# Design review: a minibinder against an Alteromonadaceae 5'-deoxynucleotidase

Target 5'-deoxynucleotidase: MTENFQAITQFIVEIEKLKNVERKIKPVGFTRYENSAEHSWQIALLALTLLPYAAQNPDPLTVVTMLLLHDIVEIDTGDKFAYDANHDDYENELVSAQRIFAILPTEQATSFLKLWIEFEQAQTPEAQFSKAIDRLMPVIQNLHNGCQSWIDHNVSVSQILLKNASIEKANPQLWQWIKQQVIDAGVRVGLRL

Starting binder: DDDDDEEELEELEEKLEEAYEAYIAAIRRLKANDSEEARERLERQRNKLMEVVREYREALRKQ

Predicted starting complex, target first:
Amino acid sequence: MTENFQAITQFIVEIEKLKNVERKIKPVGFTRYENSAEHSWQIALLALTLLPYAAQNPDPLTVVTMLLLHDIVEIDTGDKFAYDANHDDYENELVSAQRIFAILPTEQATSFLKLWIEFEQAQTPEAQFSKAIDRLMPVIQNLHNGCQSWIDHNVSVSQILLKNASIEKANPQLWQWIKQQVIDAGVRVGLRL
Amino acid sequence: DDDDDEEELEELEEKLEEAYEAYIAAIRRLKANDSEEARERLERQRNKLMEVVREYREALRKQ
Repeated sequence: MTENFQAITQFIVEIEKLKNVERKIKPVGFTRYENSAEHSWQIALLALTLLPYAAQNPDPLTVVTMLLLHDIVEIDTGDKFAYDANHDDYENELVSAQRIFAILPTEQATSFLKLWIEFEQAQTPEAQFSKAIDRLMPVIQNLHNGCQSWIDHNVSVSQILLKNASIEKANPQLWQWIKQQVIDAGVRVGLRL
Repeated sequence: DDDDDEEELEELEEKLEEAYEAYIAAIRRLKANDSEEARERLERQRNKLMEVVREYREALRKQ
């Protein structure tokens, strides 16, 4: 019993490190950059509000758990900008996930590792919805912070539309609405097309 | 055959759980007694777990 509480406490203390992982986007109204822990919190909340509109009726607890866990590996790997052209380093992320979840009691560690793998594979309704939410959040932020990360990193409208097309899996009407807003904002601030 | 794929996935989920338990046990043994034997056991269990995860990912793709 107390051994499990000690393991859980050790895990939660390890997760403090996620608060020090810096992303490339600024929260709306801030001059500092977002960290990966607050990103994970905010997308879990976004998912909860959008679940009533989800196309495939995904399980809410599974979705929220996936989103809270998905970037834990960034404690070891750091944050990767969505529009950078890089090889998939899944093996490095998996090594990180295995290490971090292993701090927990065994049954929980296994459960979380399975959910992290499911999110990465993006084959279930829960994973597809969660991925869409994860993509959607920085789009919303850019639409409300003057396209900050898109300007700073010379991202084109076509790159944005291509990279975020999976938002359609959450809800096709949401994607059409977001797509039009991206196009309008990109033209307004002078992004490449 | 969807039924065969689901049975394969369930079997691989059990295999994954067992491999992860063995990996965690190897970590605990190393912490209890840091020896070359404990380090070698941990490396073997880590490698076995990586292979089981690869098989599990393949089974998920068939879904």

The site is a largely helical surface spanning target Y90 to Q121. Helix 1 of the 63-residue binder lies along target A102, T106, T110 and K114, while helix 2 covers the hydrophobic L94, V95 and I117 and reaches Q121. Both helices meet target Q98. All structures and binding outcomes here are computed, not measured.

## Trial 1: R46Q

The R46Q variant shows better predicted binding and becomes the current lead. On helix 2, R46 has no stable partner, whereas glutamine hydrogen-bonds to target Q98. The gain may come from that bond or from removing a long, charged side chain.

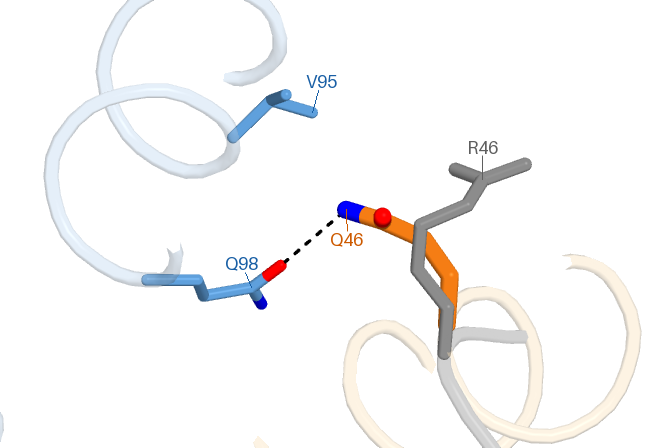
R46Q, with the old side chain in gray, the new one in orange, and target V95 and Q98 in blue. Only one of the repeated predictions is pictured each time, with dashes for its possible hydrogen bonds; only those that persist from model to model count as bonds in the text.

## Trial 2: Y20F, M50I, Y56W, R61A

These edits are expected to weaken binding and are dropped. In the current lead, binder Y20 lies among target Q98, A102, A109, T110 and L113, hydrogen-bonding to the backbone of Q98 and A102. Phenylalanine lacks the necessary hydroxyl, but the variant cannot be placed reliably, and the helix 2 edits may also contribute.

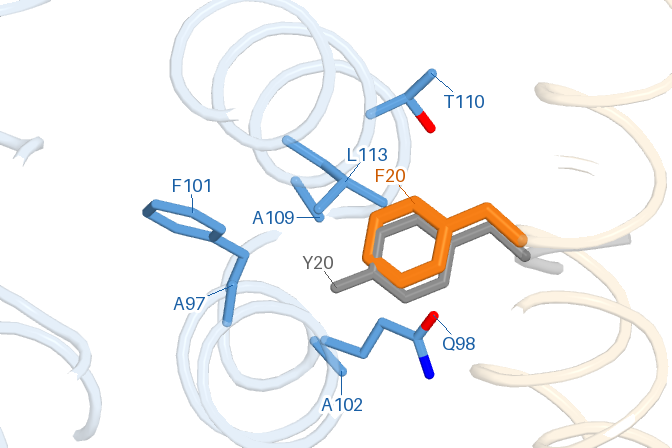
Y20F among target Q98, A102, T110 and L113.

## Trial 3: E17T, Y20F

In the model, E17T with Y20F weakens binding, so the current lead stands. The pair shortens the side chain against target T110 and again removes the Y20 hydroxyl. Lost backbone bonds are a plausible cause, though no dependable structure confirms it.

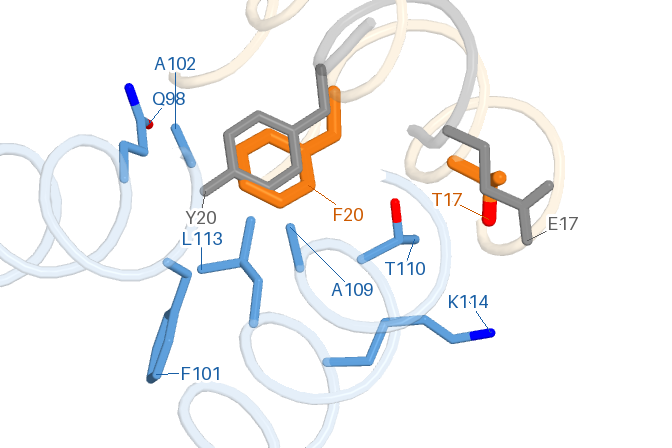
Y20F and E17T near target Q98, A102, T110 and K114.

## Trial 4: Y56Q

Predicted binding deteriorates after Y56Q, which is not kept. Binder Y56, on helix 2, rests against target K114 and I117. The variant's placement is uncertain, but glutamine probably cannot replace the ring's broad nonpolar surface.

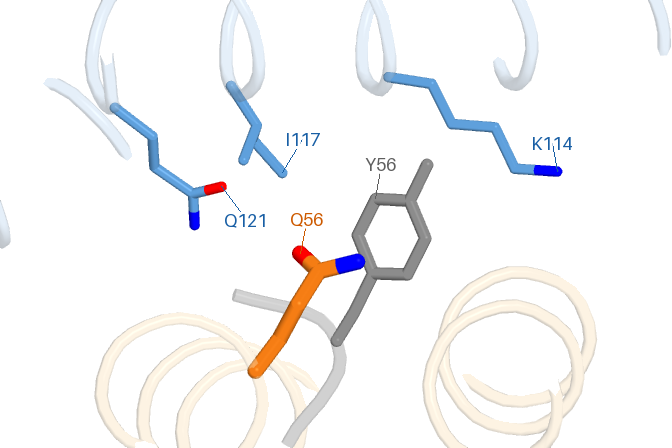
Y56Q beside target K114, I117 and Q121.

## Trial 5: E13D, E17V, Q46M

These edits move predicted binding in neither direction, and the current lead stays. D13 retains the salt bridge to target K114, V17 only grazes target T110, and M46 gives up the hydrogen bond to target Q98. Binder R54 also loses its salt bridge to target E91. Unless the edits offset one another, the Q46 bond seems dispensable.

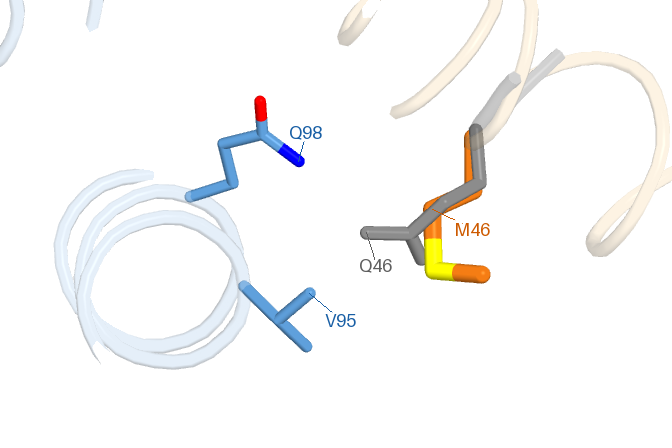
Q46M beside target V95 and Q98.

## Trial 6: Y20A, L49F, Y56F

The prediction places this variant far below the current lead. Y20A removes both ring and hydroxyl, L49F adds bulk beside target Q98, and Y56F removes a hydroxyl near target K114 and I117. With no trustworthy complex, their effects cannot be separated.

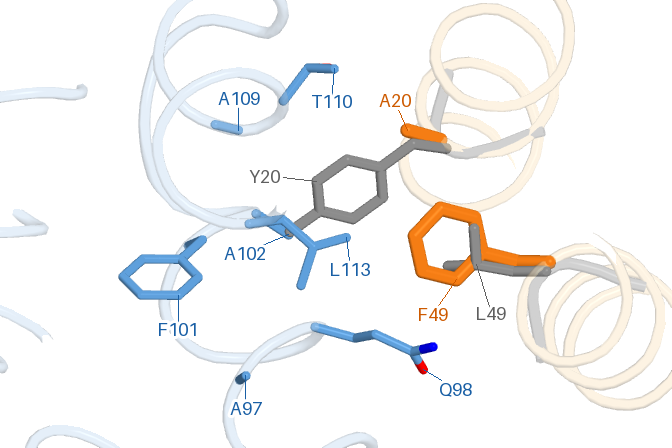
Y20A and L49F laid onto the earlier design's pose, with target Q98, A102 and L113.

## Trial 7: Y20L, Q46L

The Y20L, Q46L variant shows poorer predicted binding and is set aside. Both original side chains hydrogen-bond to target Q98, which leucine side chains cannot do. The new arrangement is unresolved, but hydrophobicity alone appears insufficient here.

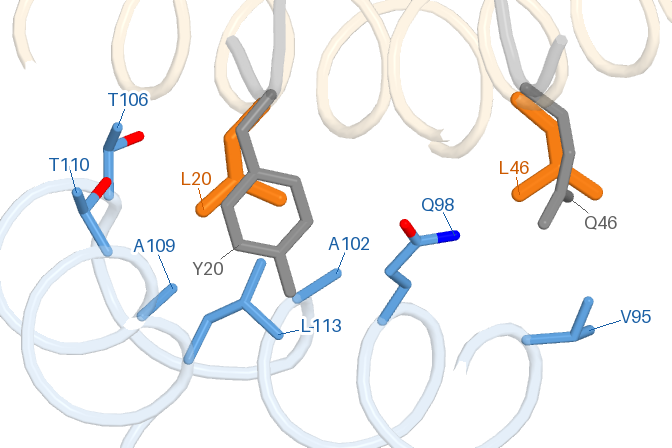
Y20L and Q46L near target V95, Q98, A102 and L113.

## Trial 8: L49V, M50I, R57M

These helix 2 edits are expected to improve binding, and all enter the current lead. V49 stays against target Q98, and I50 contacts target L94 and V95 where methionine met E91 and L94. M57 trades arginine's hydrogen bonds to target Y90 and Q121 for packing against I117 and Q121.

Elsewhere, binder R28 bonds to target T106 and binder L60 meets target Q121, while binder L16 leaves target K114. Better nonpolar fit may explain the gain, though no single edit can be credited.

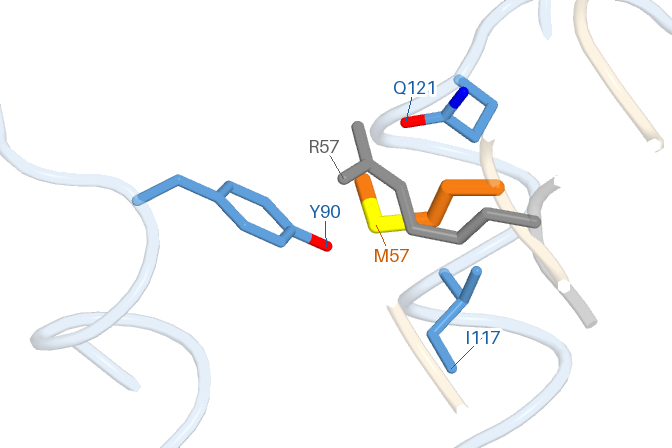
R57M beside target Y90, I117 and Q121.

## Trial 9: E13D

As modelled, E13D leaves binding about as it is and is not adopted. The shorter acid on helix 1 keeps its salt bridge to target K114 but loses packing there, which binder E17 picks up. Charge seems to matter more than reach.

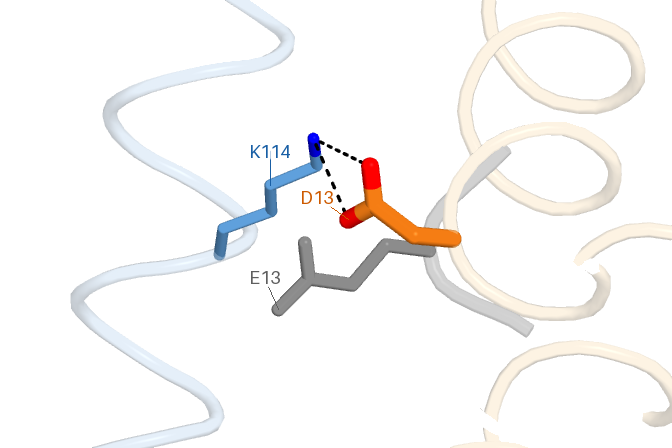
E13D beside target K114.

## Trial 10: E13D, E17T

Predicted binding improves after E13D with E17T, and both are carried forward. D13 keeps the salt bridge to target K114, while T17 replaces its own with a hydrogen bond and stays against target T110. Binder L16 regains target K114, and binder Q46 meets target V95.

Since E13D alone is neutral, E17T appears to make the difference, at least alongside D13. That also points toward Y20F as the liability in trial 3.

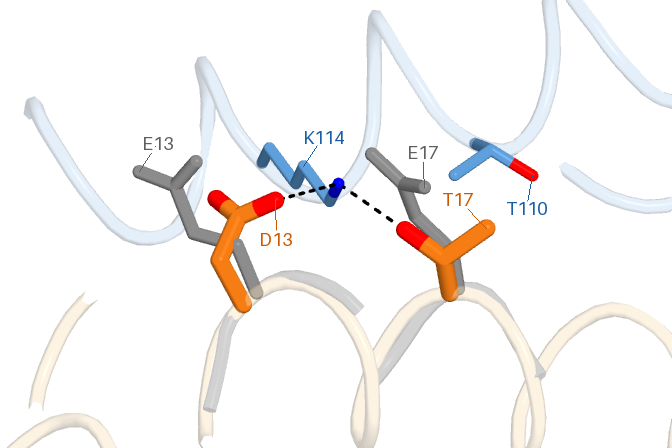
E17T and E13D beside target T110 and K114.

## Trial 11: I24K, V49N, I50T, L60N

These edits send predicted binding downward, and none is kept. Four nonpolar side chains become polar: K24 hydrogen-bonds to target T106 and the L104 backbone, T50 to target Q98, and N60 to target Q121, while N49 only brushes Q98. Binder L16 and T17 lose their hold on target K114, and T17 leaves T110. The new bonds apparently do not repay the lost packing.

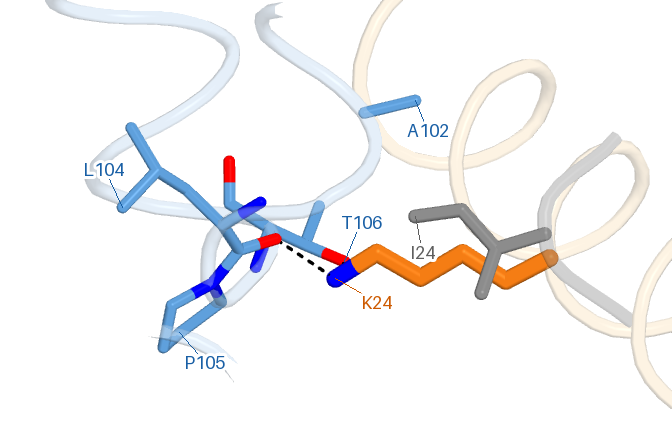
I24K near target A102, L104 and T106, with the old binder laid onto the new pose.

## Trial 12: Y20N, E21L, R28D, Q46T

Computation ranks this set far below the current lead. It removes the Y20 ring and alters binder contacts with target T106 (E21, R28) and V95 (Q46). Losing the ring is a likely contributor, but no reliable pose emerges to show it.

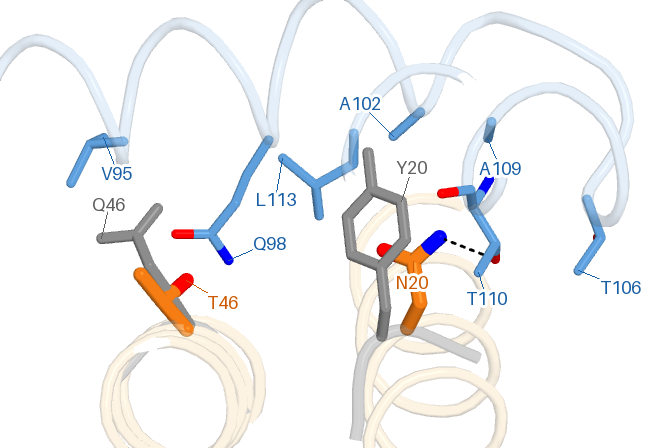
Y20N and Q46T near target V95, Q98, A102 and T106.

## Trial 13: Y23L, I50L

The Y23L, I50L variant shows far poorer predicted binding and is discarded. Binder Y23 rests on target Q98, and I50 on target E91 and L94. Both positions remain hydrophobic, so ring area or branching may matter, although the variant's geometry is uncertain.

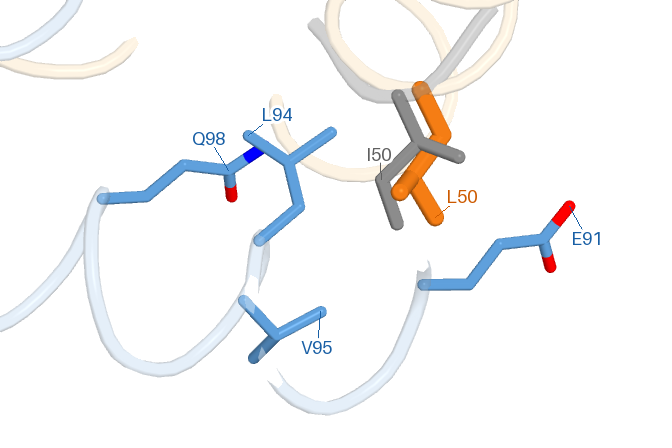
I50L among target E91, L94, V95 and Q98.

## Trial 14: T17S, Y20F, R28F, V53R

These edits are expected to weaken binding greatly and are dropped. The binder moves to a different surface, where F20 and R53 both meet target V187 and L193. Losing the Y20 and R28 hydrogen bonds, or pushing a charge against target L94 and I117, could each disfavor the original site.

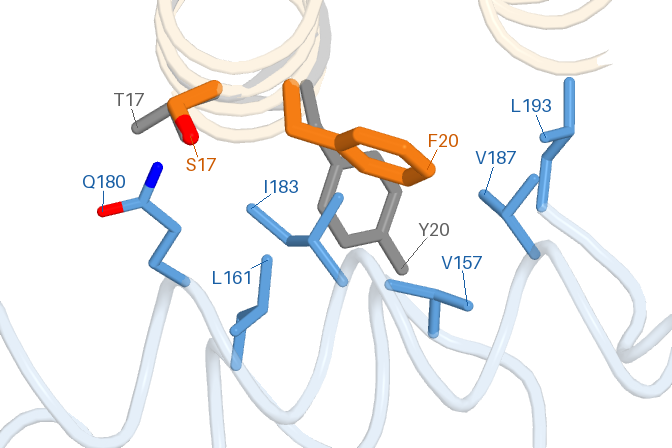
Y20F and T17S near target V157, Q180, I183 and V187, with the old binder laid onto the new pose.

## Trial 15: V53A

In the model, V53A strengthens binding and joins the current lead. Valine touches target L94 and I117, while alanine keeps only L94. Binder Y23, I50 and M57 gain contacts with target A102, V95 and L94 respectively, though binder Q46 leaves V95. The smaller residue may let its neighbors settle closer.

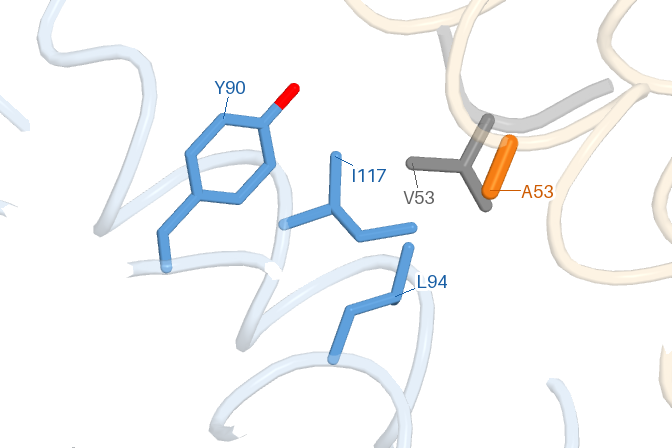
V53A beside target Y90, L94 and I117.

## Trial 16: Y23D, I24V, I50L, Y56R

Predicted binding deteriorates sharply after these edits, leaving the current lead in place. Charges replace the rings covering target Q98, A102 and I117, while the isoleucines facing target T106 and L94 change shape. Lost nonpolar coverage is a reasonable inference, but the complex cannot be modelled with confidence.

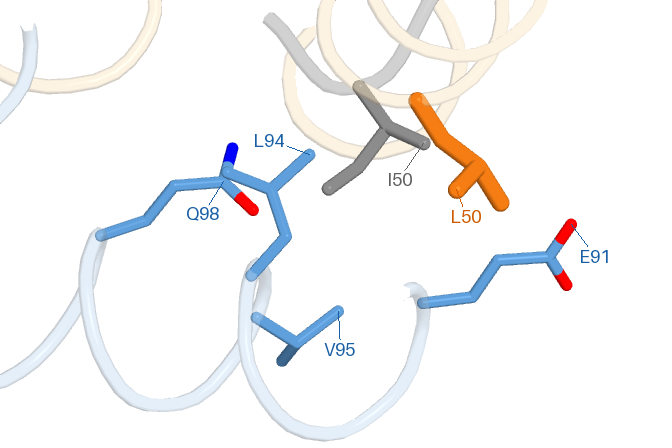
I50L near target E91, L94, V95 and Q98.

## Trial 17: L16Q

L16Q drives predicted binding steeply downward and is not retained. Binder L16 touches only target K114, and the variant has no settled placement, so the contacts do not explain a loss this large. Leucine may also support the binder's own helix packing.

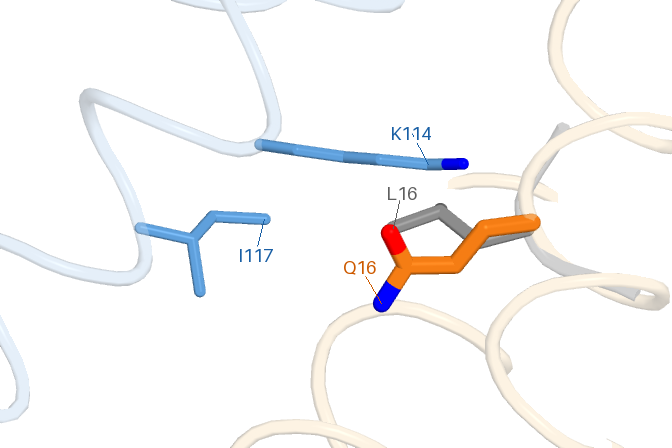
L16Q laid onto the earlier design's pose, with target K114 and I117.

## Trial 18: E21T, A38N, E40R, L60M

The prediction places this variant above the current lead, and all four edits are kept. T21 stays against target T106, and M60 reaches target E118 as well as Q121. Binder Y20 adds contact with target F101. Positions 38 and 40 have no persistent target contact before or after. Methionine's reach may help, but its effect is not isolated.

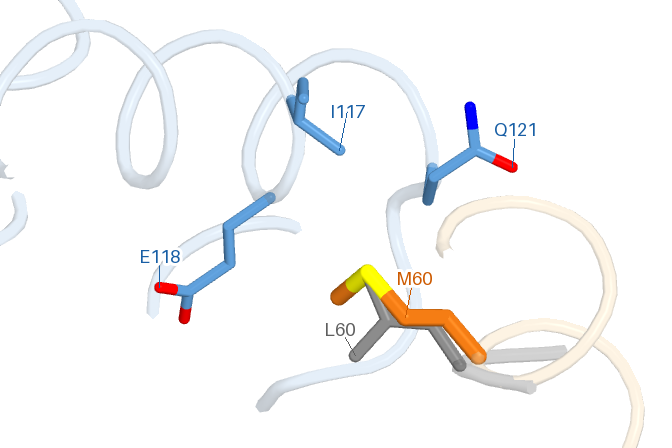
L60M beside target I117, E118 and Q121.

## The accumulated edits

The trial 18 design is the best overall, with a confidently modelled interface and far better predicted binding than the start. It carries E13D, E17T, E21T, A38N, E40R, R46Q, L49V, M50I, V53A, R57M and L60M.

Final binder: DDDDDEEELEELDEKLTEAYTAYIAAIRRLKANDSEENRRRLERQQNKVIEVAREYMEAMRKQ

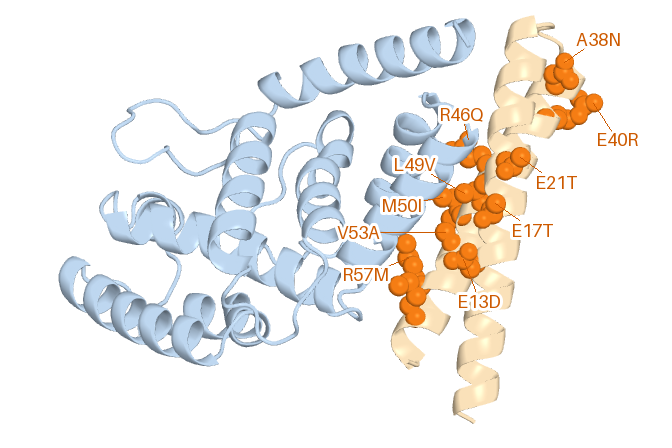
The final complex, with the target in pale blue, the binder in pale orange and side chains that differ from the start as orange spheres.

## What this target wants from a binder

On helix 1, the predictions favor tyrosine at 20, with its ring among target F101, A102, T110 and L113 and its hydroxyl bonded to the backbone. Every variant replacing it fares worse, although each carries other edits. Around target K114, they favor an acid at binder position 13, leucine at 16 and threonine at 17. Binder Y23 and I24 extend the coverage over target Q98, A102 and T106.

On helix 2, they favor glutamine over arginine at 46, followed by a mostly nonpolar face against target L94, V95, I117 and Q121. Single edits support a small alanine at 53 and keeping tyrosine at 56, while V49, I50, M57 and M60 are supported only in combination.

The predictions argue against making L16 or Y56 polar, stripping the ring or hydroxyl from Y20, and exchanging several packing residues for polar or charged ones, even where new hydrogen bonds form.